# Side-chain changes in a minibinder for a BPL/LPL catalytic domain

The target is a BPL/LPL catalytic domain-containing protein from a Verrucomicrobiota bacterium.

Target sequence: MAADELLLKHSAAFGQAMLRFYLWDQPSASFGYFQRYTEVVSLTGLRPLIRRPTGGGLVLHDEAEWTYSLTFPPTHPWWQLKAEESYRCVHEWVRHAFEGCGVAVELCPETRAAGPGQCFVGAEKCDLLFNGQKIAGAAQRRNRNGLLIQGSVQAKATGVERGAWETAMLAEREWSEWQPGGSFIAEADALAKRLV

Starting binder sequence: QRLTIDIKFIKEGDEYRIDYWYKIGDEEPEVFSDKGLGPEDAQAVVYDVLDVIYDFLLENPDADDDVYEELKEMYNILYRINNILEDAKR

Predicted starting complex, target first:
Amino acid sequence: MAADELLLKHSAAFGQAMLRFYLWDQPSASFGYFQRYTEVVSLTGLRPLIRRPTGGGLVLHDEAEWTYSLTFPPTHPWWQLKAEESYRCVHEWVRHAFEGCGVAVELCPETRAAGPGQCFVGAEKCDLLFNGQKIAGAAQRRNRNGLLIQGSVQAKATGVERGAWETAMLAEREWSEWQPGGSFIAEADALAKRLV
Amino acid sequence: QRLTIDIKFIKEGDEYRIDYWYKIGDEEPEVFSDKGLGPEDAQAVVYDVLDVIYDFLLENPDADDDVYEELKEMYNILYRINNILEDAKR
């Protein structure tokens, strides 16, 4: 999470979109910046619990979950989009990647409320569905430095392998690898120590 | 610890005036005032206040329930203001 905060902070200076695929060393959980820690601590046994710089709800980062993040500078067209539009754009990108892997997924056409006590079964407009079940959602944060989107994909039911999906996310796009410099790594480490 | 925020958002013709202050615990308040803001500039100020709320919650994971609820209400107000500003950018 510290890396995403720094990529957002420096997004204008980088001047281009950045995509990260997360690799988790162990199962963990993240929660939105407005969720109460005391409520989240009782909803999962996964540790560590990590507060996100984005909103939204509890996300379990187990072996079945794929996490990604995108940052866009203020000069990028997506920064100018309304939040609903950028949400749709990112999920069209994810949906197209699944099509490239031979799997059809759908954008949720309307927000569907969960029943009482079932906050994890609801879906928002433009979440991704596979066979009627939510498999992808995202949270956003926009500020003077850029737009951050943090996404979660639960793809087990699709049968798609993560590597194939990651390759499809980059298909037909110009990209290059970026390796953080020593000053970026030092800043990220210092920030992570403050946040723990 | 407690974060207190007060904000006035006023439309003056085609421009905006924003006055806000915030205070963290017993620290000296931070104060902002500007007028004649276009929608984009006013939105940037709204983002600044949203970032103050985010930073506070990040550094205070054990915030009391009443503090949390007050900040959630302020966040919702700021989000409505942001929606107004998004529409005004046309």
């Amino acid at each position: 999470m510290a890396a995403d905060e720094l990529l957002l902070k420096h997004s204008a200076a980088f001047g281009q979109a950045m995509l990260r695929f997360y690799l988790w060393d162990q199962p963990s959980a993240s929660f939105g910046y407005f969720q109460r820690y005391t409520e989240v601590v009782s909803l999962t046994g996964l540790r560590p619990l990590i507060r996100r710089p984005t909103g939204g709800g509890l996300v379990l980062h187990d072996e079945a979950e794929w996490t990604y993040s995108l940052t866009f500078p203020p000069t990028h067209p997506w920064w100018q989009l309304k939040a609903e539009e950028s949400y749709r754009c990112v999920h069209e990108w994810v949906r197209h990647a699944f099509e490239g892997c031979g799997v059809a997924v759908e954008l949720c056409p309307e927000t569907r409320a969960a029943g009482p006590g079932q906050c994890f079964v609801g879906a928002e407009k433009c979440d991704l569905l596979f066979n009627g079940q939510k498999i992808a959602g995202a949270a956003q944060r926009r500020n003077r430095n850029g737009l951050l989107i943090q996404g979660s994909v639960q793809a087990k039911a699709t049968g798609v392998e993560r590597g194939a999906w990651e390759t499809a996310m980059l298909a037909e796009r110009e990209w290059s690898e970026w390796q953080p410099g020593g000053s970026f790594i030092a800043e990220a480490d210092a920030l992570a120590k403050r946040l723990v | 610890q407690r974060l207190t925020i007060d904000i006035k958002f006023i439309k003056e013709g085609d421009e905006y005036r924003i006055d806000y202050w915030y205070k963290i615990g017993d620290e000296e308040p931070e104060v902002f005032s500007d007028k004649g803001l276009g929608p984009e500039d006013a939105q940037a100020v709204v983002y600044d206040v949203l970032d103050v709320i985010y930073d506070f919650l990040l550094e205070n994971p054990d915030a009391d329930d009443d503090v949390y609820e007050e900040l959630k209400e302020m966040y919702n107000i700021l989000y409505r203001i942001n929606n107004i500003l998004e529409d005004a950018k046309r």

All structures and outcomes here are a structural model's predictions, plausible but untested by experiment.

## Sites along the binder's two helices

Round 1 applies D48N+E69M to the starting binder, the initial template, removing an acid from each helix. The model cannot place this template reliably on the target, so neither Asp48 nor Glu69 has known partners. The variant is inferior by the score. Its position is also uncertain, and the two changes cannot be judged separately.

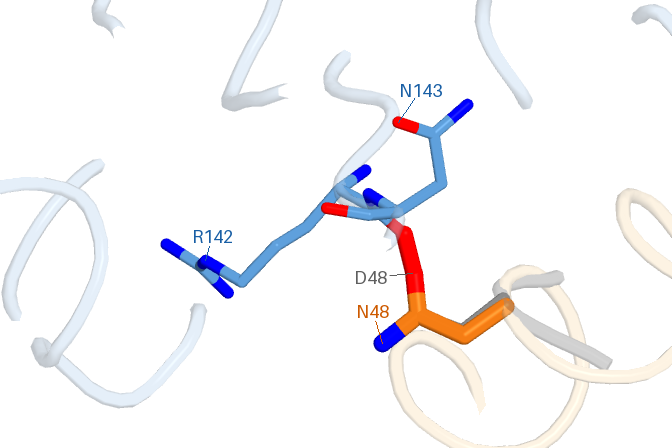
D48N near target Arg142 and Asn143, with the old binder overlaid on the new pose, the old side chain gray, the new one orange and target residues blue. The close-ups each come from a single predicted structure, whose polar contacts are dashed; the description keeps to bonds found in a majority of the models.

In round 2, L58D puts an acid in place of Leu58, a helix 1 residue with no established contacts. By the score, the result is inferior. No dependable pose emerges to explain it, though aspartate generally supports a helix less well than leucine.

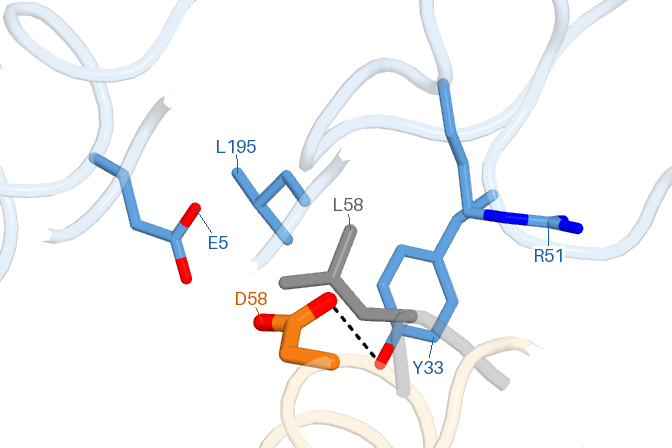
L58D with target Glu5, Tyr33, Arg51 and Leu195.

Round 3 enlarges Val45 of helix 1, whose partners are likewise unknown, through V45F. The score is essentially unchanged. The added ring leaves the binder's placement unresolved, and the template stays as it is.

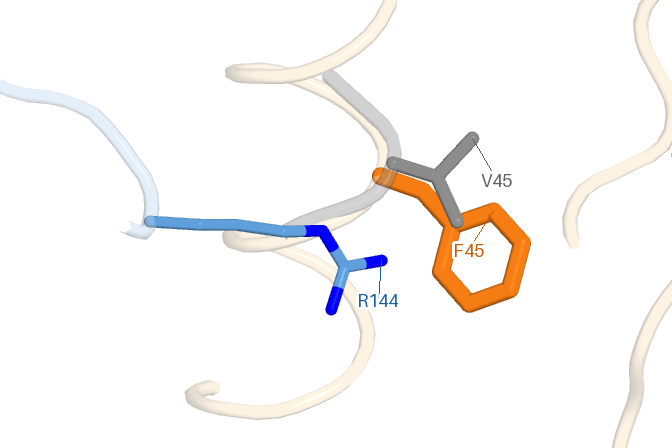
V45F beside target Arg144.

Round 4, E69K+D87V, reverses one charge on helix 2 and removes another, at sites with no assignable contacts. This pair proves inferior by the score. With the complex still undefined, no interaction can be held responsible.

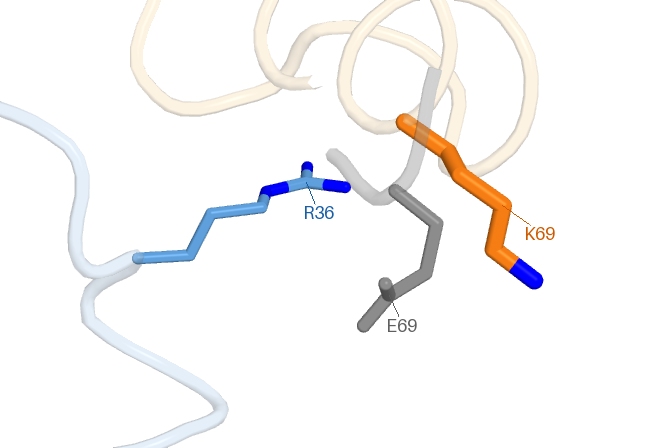
E69K beside target Arg36.

## The binder's tyrosines

Round 5 brings Y68R, exchanging an aromatic ring on helix 2 for a flexible, positive side chain. What Tyr68 touches in the template is uncertain. The score marks the variant as inferior, and Arg68 has no trustworthy contacts from which to read a cause.

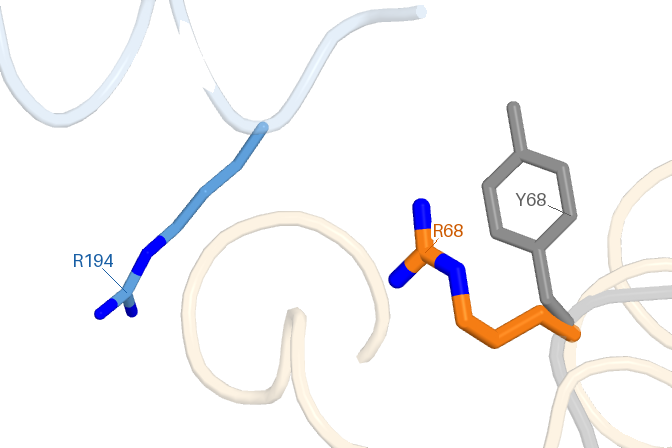
Y68R near target Arg194, with the old binder superimposed on the new pose.

Round 6 makes Y47W on helix 1, where Tyr47 has no reliable placement against the target. The variant is superior by the score and becomes the template. A well-defined complex now appears, with Trp47 resting against target Trp79, Arg142, Asn143 and Arg144. The broad indole probably anchors the helix, since it suits both an aromatic neighbor and the long side chains of arginines.

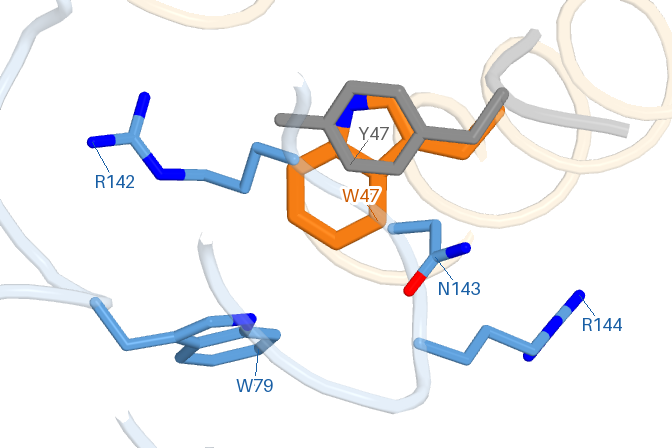
Y47W among target Trp79, Arg142, Asn143 and Arg144.

In round 7, Y75H alters a helix 2 tyrosine that leans on target Phe34. Histidine is superior by the score and is carried forward. His75 keeps the Phe34 contact and also touches and hydrogen-bonds to target Tyr33, although the backbone of binder Ala44 loses a hydrogen bond to target Arg144. The smaller ring seems to offer a polar atom where Tyr33 can use it.

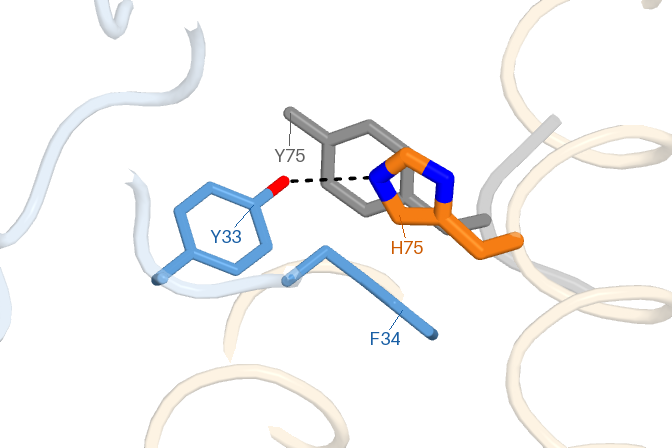
Y75H with target Tyr33 and Phe34.

## Helix 1 at positions 44 and 54

Round 8 introduces A44E, where the methyl group of Ala44 meets target Arg144. The outcome is far inferior by the score, and the model no longer finds a reliable pose. An acid might seem a natural partner for arginine, but this site may be too enclosed to accept a charged group.

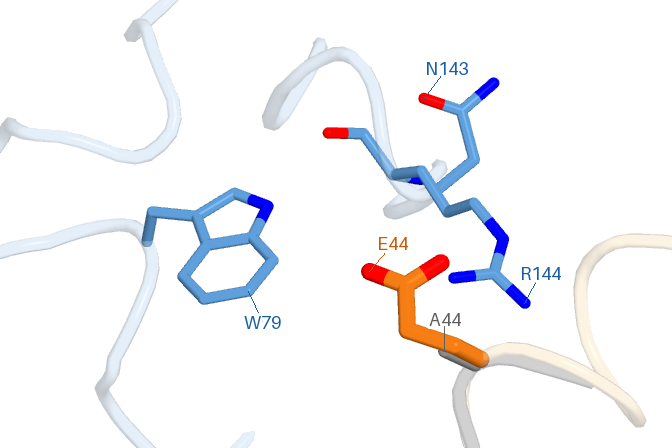
A44E near target Trp79, Asn143 and Arg144, with the variant overlaid on the earlier pose.

Round 9 combines A44I+Y54I. Ala44 touches target Arg144, while Tyr54 hydrogen-bonds to target Glu5 and lies against Glu5, Tyr33, Pro53 and Arg141. Far superior by the score, this variant becomes the template. Ile44 still meets Arg144, and Ile54 retains only Tyr33 and Arg141.

The surrounding contacts rearrange. Binder Asp55 gains a salt bridge to target Arg141, binder Leu58 moves from target Leu195 to Pro53, and binder Pro61 reaches Leu195. Binder Asp48 loses its contact with target Arg144, and binder Glu59 its salt bridge to target Arg194. A smaller residue at 54 may let the helix seat better, but the credit belongs to the pair.

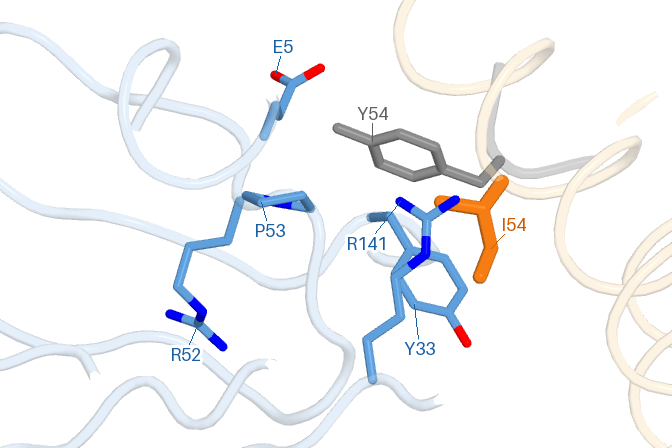
Y54I with target Glu5, Tyr33, Arg52, Pro53 and Arg141.

## The flanks of the interface

Round 10 tests K72V+E86K on helix 2, where Lys72 contacts target Phe34 and Glu86 contacts target Lys82. By the score the pair is far inferior. Val72 keeps Phe34, and Lys86 keeps Lys82 while hydrogen-bonding to the backbone of target Leu81, but its positive charge lies near target Arg142. Binder Glu59 and Glu69 gain salt bridges, whereas binder Leu57 and Pro61 lose nonpolar contacts. Repulsion is a plausible cause, though the shorter residue at 72 may contribute.

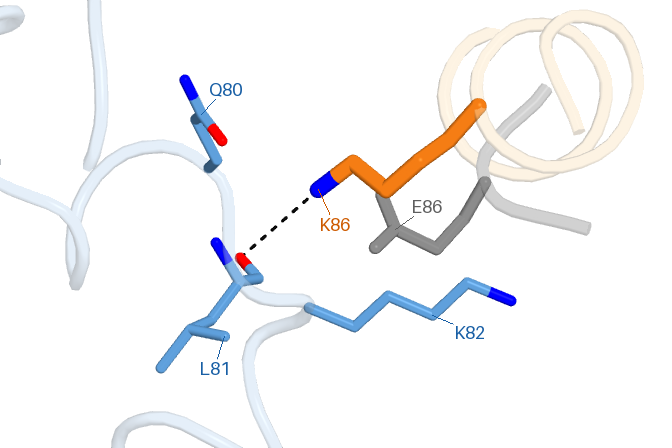
E86K beside target Gln80, Leu81 and Lys82.

Round 11, E40L+E69D, replaces a glutamate on each helix, neither in consistent contact with the target. The combination is superior by the score, and both changes enter the template. Leu40 settles against target Trp79, and Asp69 forms a salt bridge with target Arg36. Binder Asp65 also comes to rest against Arg36 as the backbone of binder Ala63 loses its hydrogen bond there, and binder Glu59 pairs again with target Arg194. Each new side chain suits its partner chemically, so either or both could account for the gain.

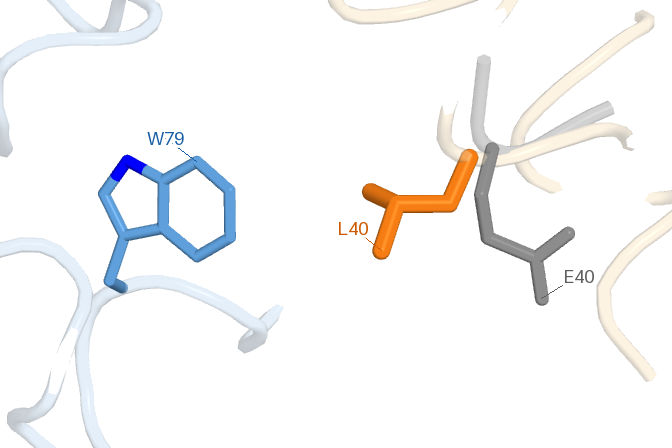
E40L beside target Trp79.

## Position 47 and the region around the helical turn

In round 12, W47T shrinks the binder tryptophan that spans target Trp79, Arg142 and Asn143. Threonine is far inferior by the score. It reaches only Asn143, while binder Ile44 loses target Trp79 and binder Asp65 loses target Arg36. New contacts from binder His75, Glu86 and Asp87 do not compensate, which suggests that the large ring steadies the whole interface.

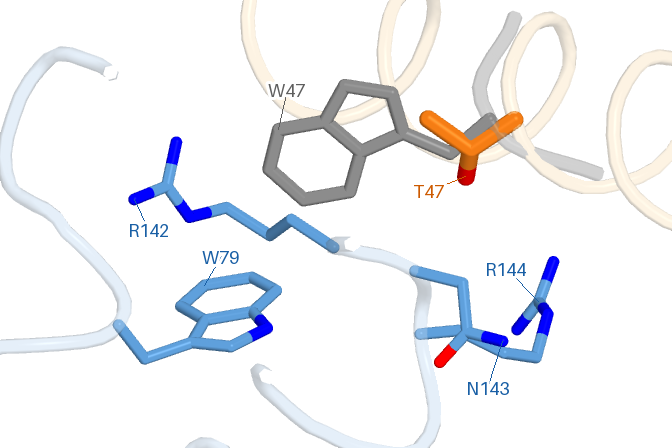
W47T with target Trp79, Arg142, Asn143 and Arg144.

Round 13 applies L58Y+P61L. Leu58, late in helix 1, lies against target Arg51 and Pro53, and Pro61 in the following loop grazes target Arg51 and Val196. The score rates this variant far inferior, and its placement becomes uncertain. Tyrosine may crowd the site, or the loop may need the rigidity of proline; the round cannot distinguish these.

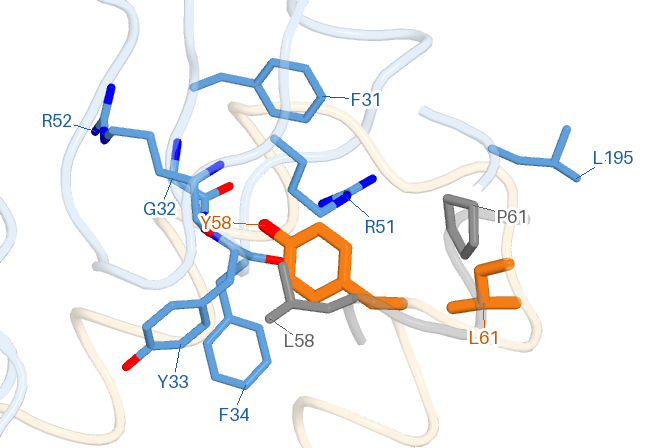
L58Y+P61L overlaid on the earlier pose, near target Phe31, Gly32, Tyr33, Phe34, Arg51, Arg52 and Leu195.

Round 14 pairs Y68F+K89R on helix 2. Tyr68 rests on target Phe34 and Arg36 and hydrogen-bonds to target Arg51, while Lys89 only brushes target Gln80. The result is inferior by the score. Phe68 preserves the ring contacts but not the hydrogen bond, and Arg89 bonds to the backbone of Gln80. Binder His75 gains contact with target Tyr33, and binder Leu71 loses Phe34. The missing hydroxyl is a likely cause, though it is not tested alone.

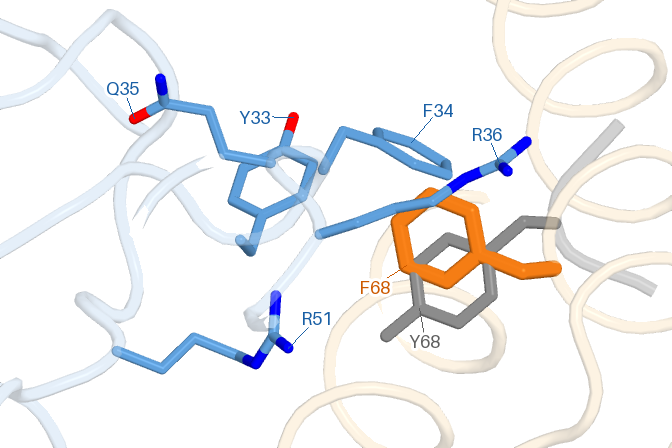
Y68F with target Tyr33, Phe34, Gln35, Arg36 and Arg51.

Round 15 makes D62V in the loop between the helices, where Asp62 has no persistent partner on the target. Valine is far inferior by the score and leaves the pose undefined. Target contacts do not explain this. Aspartate often stabilizes turns, so it may help hold the two helices in position.

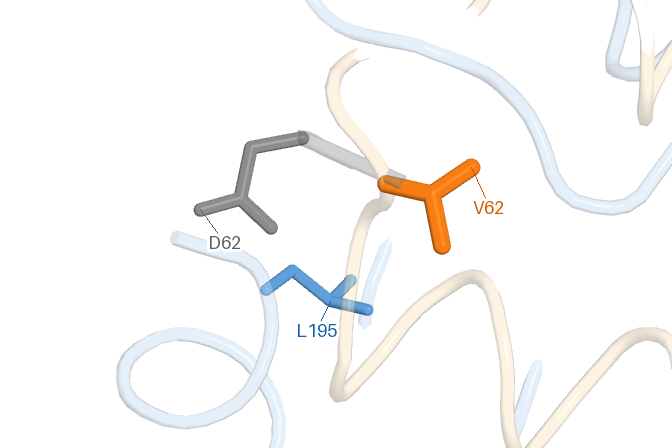
D62V near target Leu195.

In round 16, W47Y returns the starting residue to the site where Trp47 touches target Trp79, Arg142 and Asn143. The score finds tyrosine inferior, though by less than threonine. Tyr47 meets the same partners, and binder Asp87 gains a salt bridge to target Lys82. The order of tryptophan, tyrosine and threonine suggests that the breadth of the contacting surface matters here.

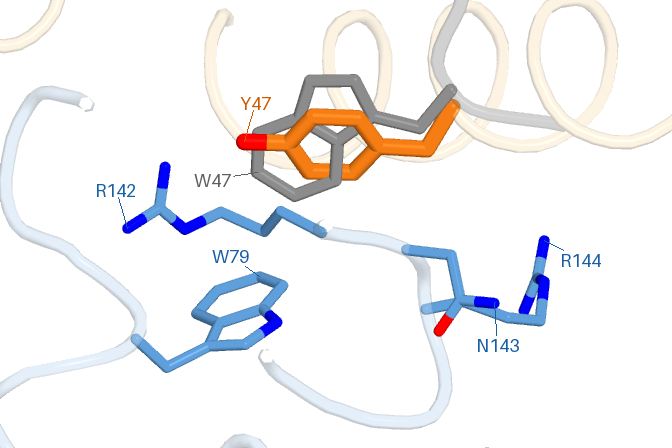
W47Y among target Trp79, Arg142, Asn143 and Arg144.

## The face of helix 2

Round 17 introduces D65Y+Y79F. Binder Asp65 lies against target Arg36 and forms a salt bridge with it, while binder Tyr79 makes glancing contact with target Tyr33. This pair is far inferior by the score, with no dependable pose. Removing the acid from Arg36 is the readier explanation, but the lost hydroxyl at 79 may also matter.

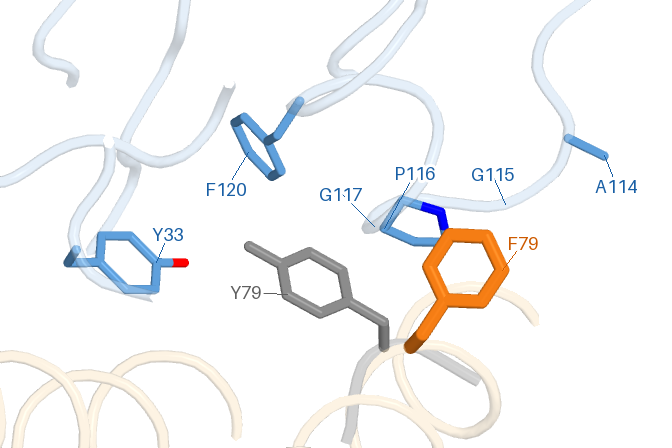
Y79F overlaid on the earlier pose, near target Tyr33, Ala114, Gly115, Pro116, Gly117 and Phe120.

Round 18, L71I, moves the branch point of a side chain that rests on target Phe34. By the score, the isomer is far inferior. Ile71 makes no lasting target contact and the pose shifts, parting binder Ile53 from Phe34 and loosening binder Asp65 from target Arg36. Branching next to the backbone probably spoils a close fit, even though size and hydrophobicity are nearly the same.

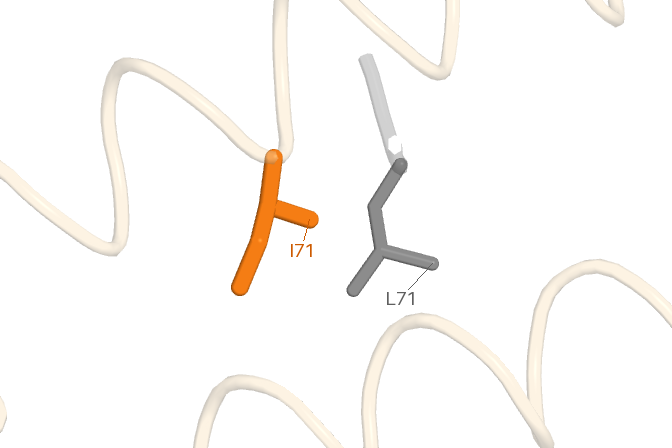
L71I with the old binder superimposed on the new pose and no target residue near enough to be drawn.

## What the target favors

The best design is the template from round 11, which carries E40L+A44I+Y47W+Y54I+E69D+Y75H. It is far superior to the starting binder by the score, and its interface is predicted with confidence.

Final binder sequence: QRLTIDIKFIKEGDEYRIDYWYKIGDEEPEVFSDKGLGPLDAQIVVWDVLDVIIDFLLENPDADDDVYDELKEMHNILYRINNILEDAKR

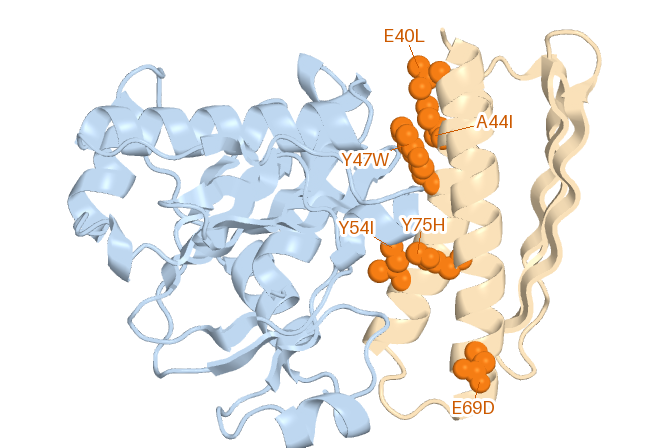
The final complex, with the target pale blue, the binder pale orange and side chains that differ from the start as orange spheres.

The predictions favor a binder that covers two aromatic patches. At target Trp79 and the neighboring Arg142 to Arg144, they prefer tryptophan at binder position 47, supported by aliphatic Leu40 and Ile44. Around target Tyr33 and Phe34, they favor closely fitted nonpolar surface from binder Ile53, Ile54, Leu57, Leu71 and the stem of Lys72, with Leu58 extending it to target Arg51 and Pro53. Polar rings complete this patch, with binder His75 hydrogen-bonding to target Tyr33 and binder Tyr68 to target Arg51.

The target's arginines are matched by acids in the modelled complex. Binder Asp48 pairs with Arg144, Asp51 and Asp55 with Arg141, Glu59 with Arg194, and Asp65 and Asp69 with Arg36.

Single changes argue against a smaller residue at binder position 47, glutamate at 44, aspartate at 58, valine at 62, arginine at 68 and isoleucine at 71. Paired changes suggest, less firmly, keeping Leu58 and Pro61, the acid at 65 and the hydroxyl at 68, and avoiding a positive charge at 86.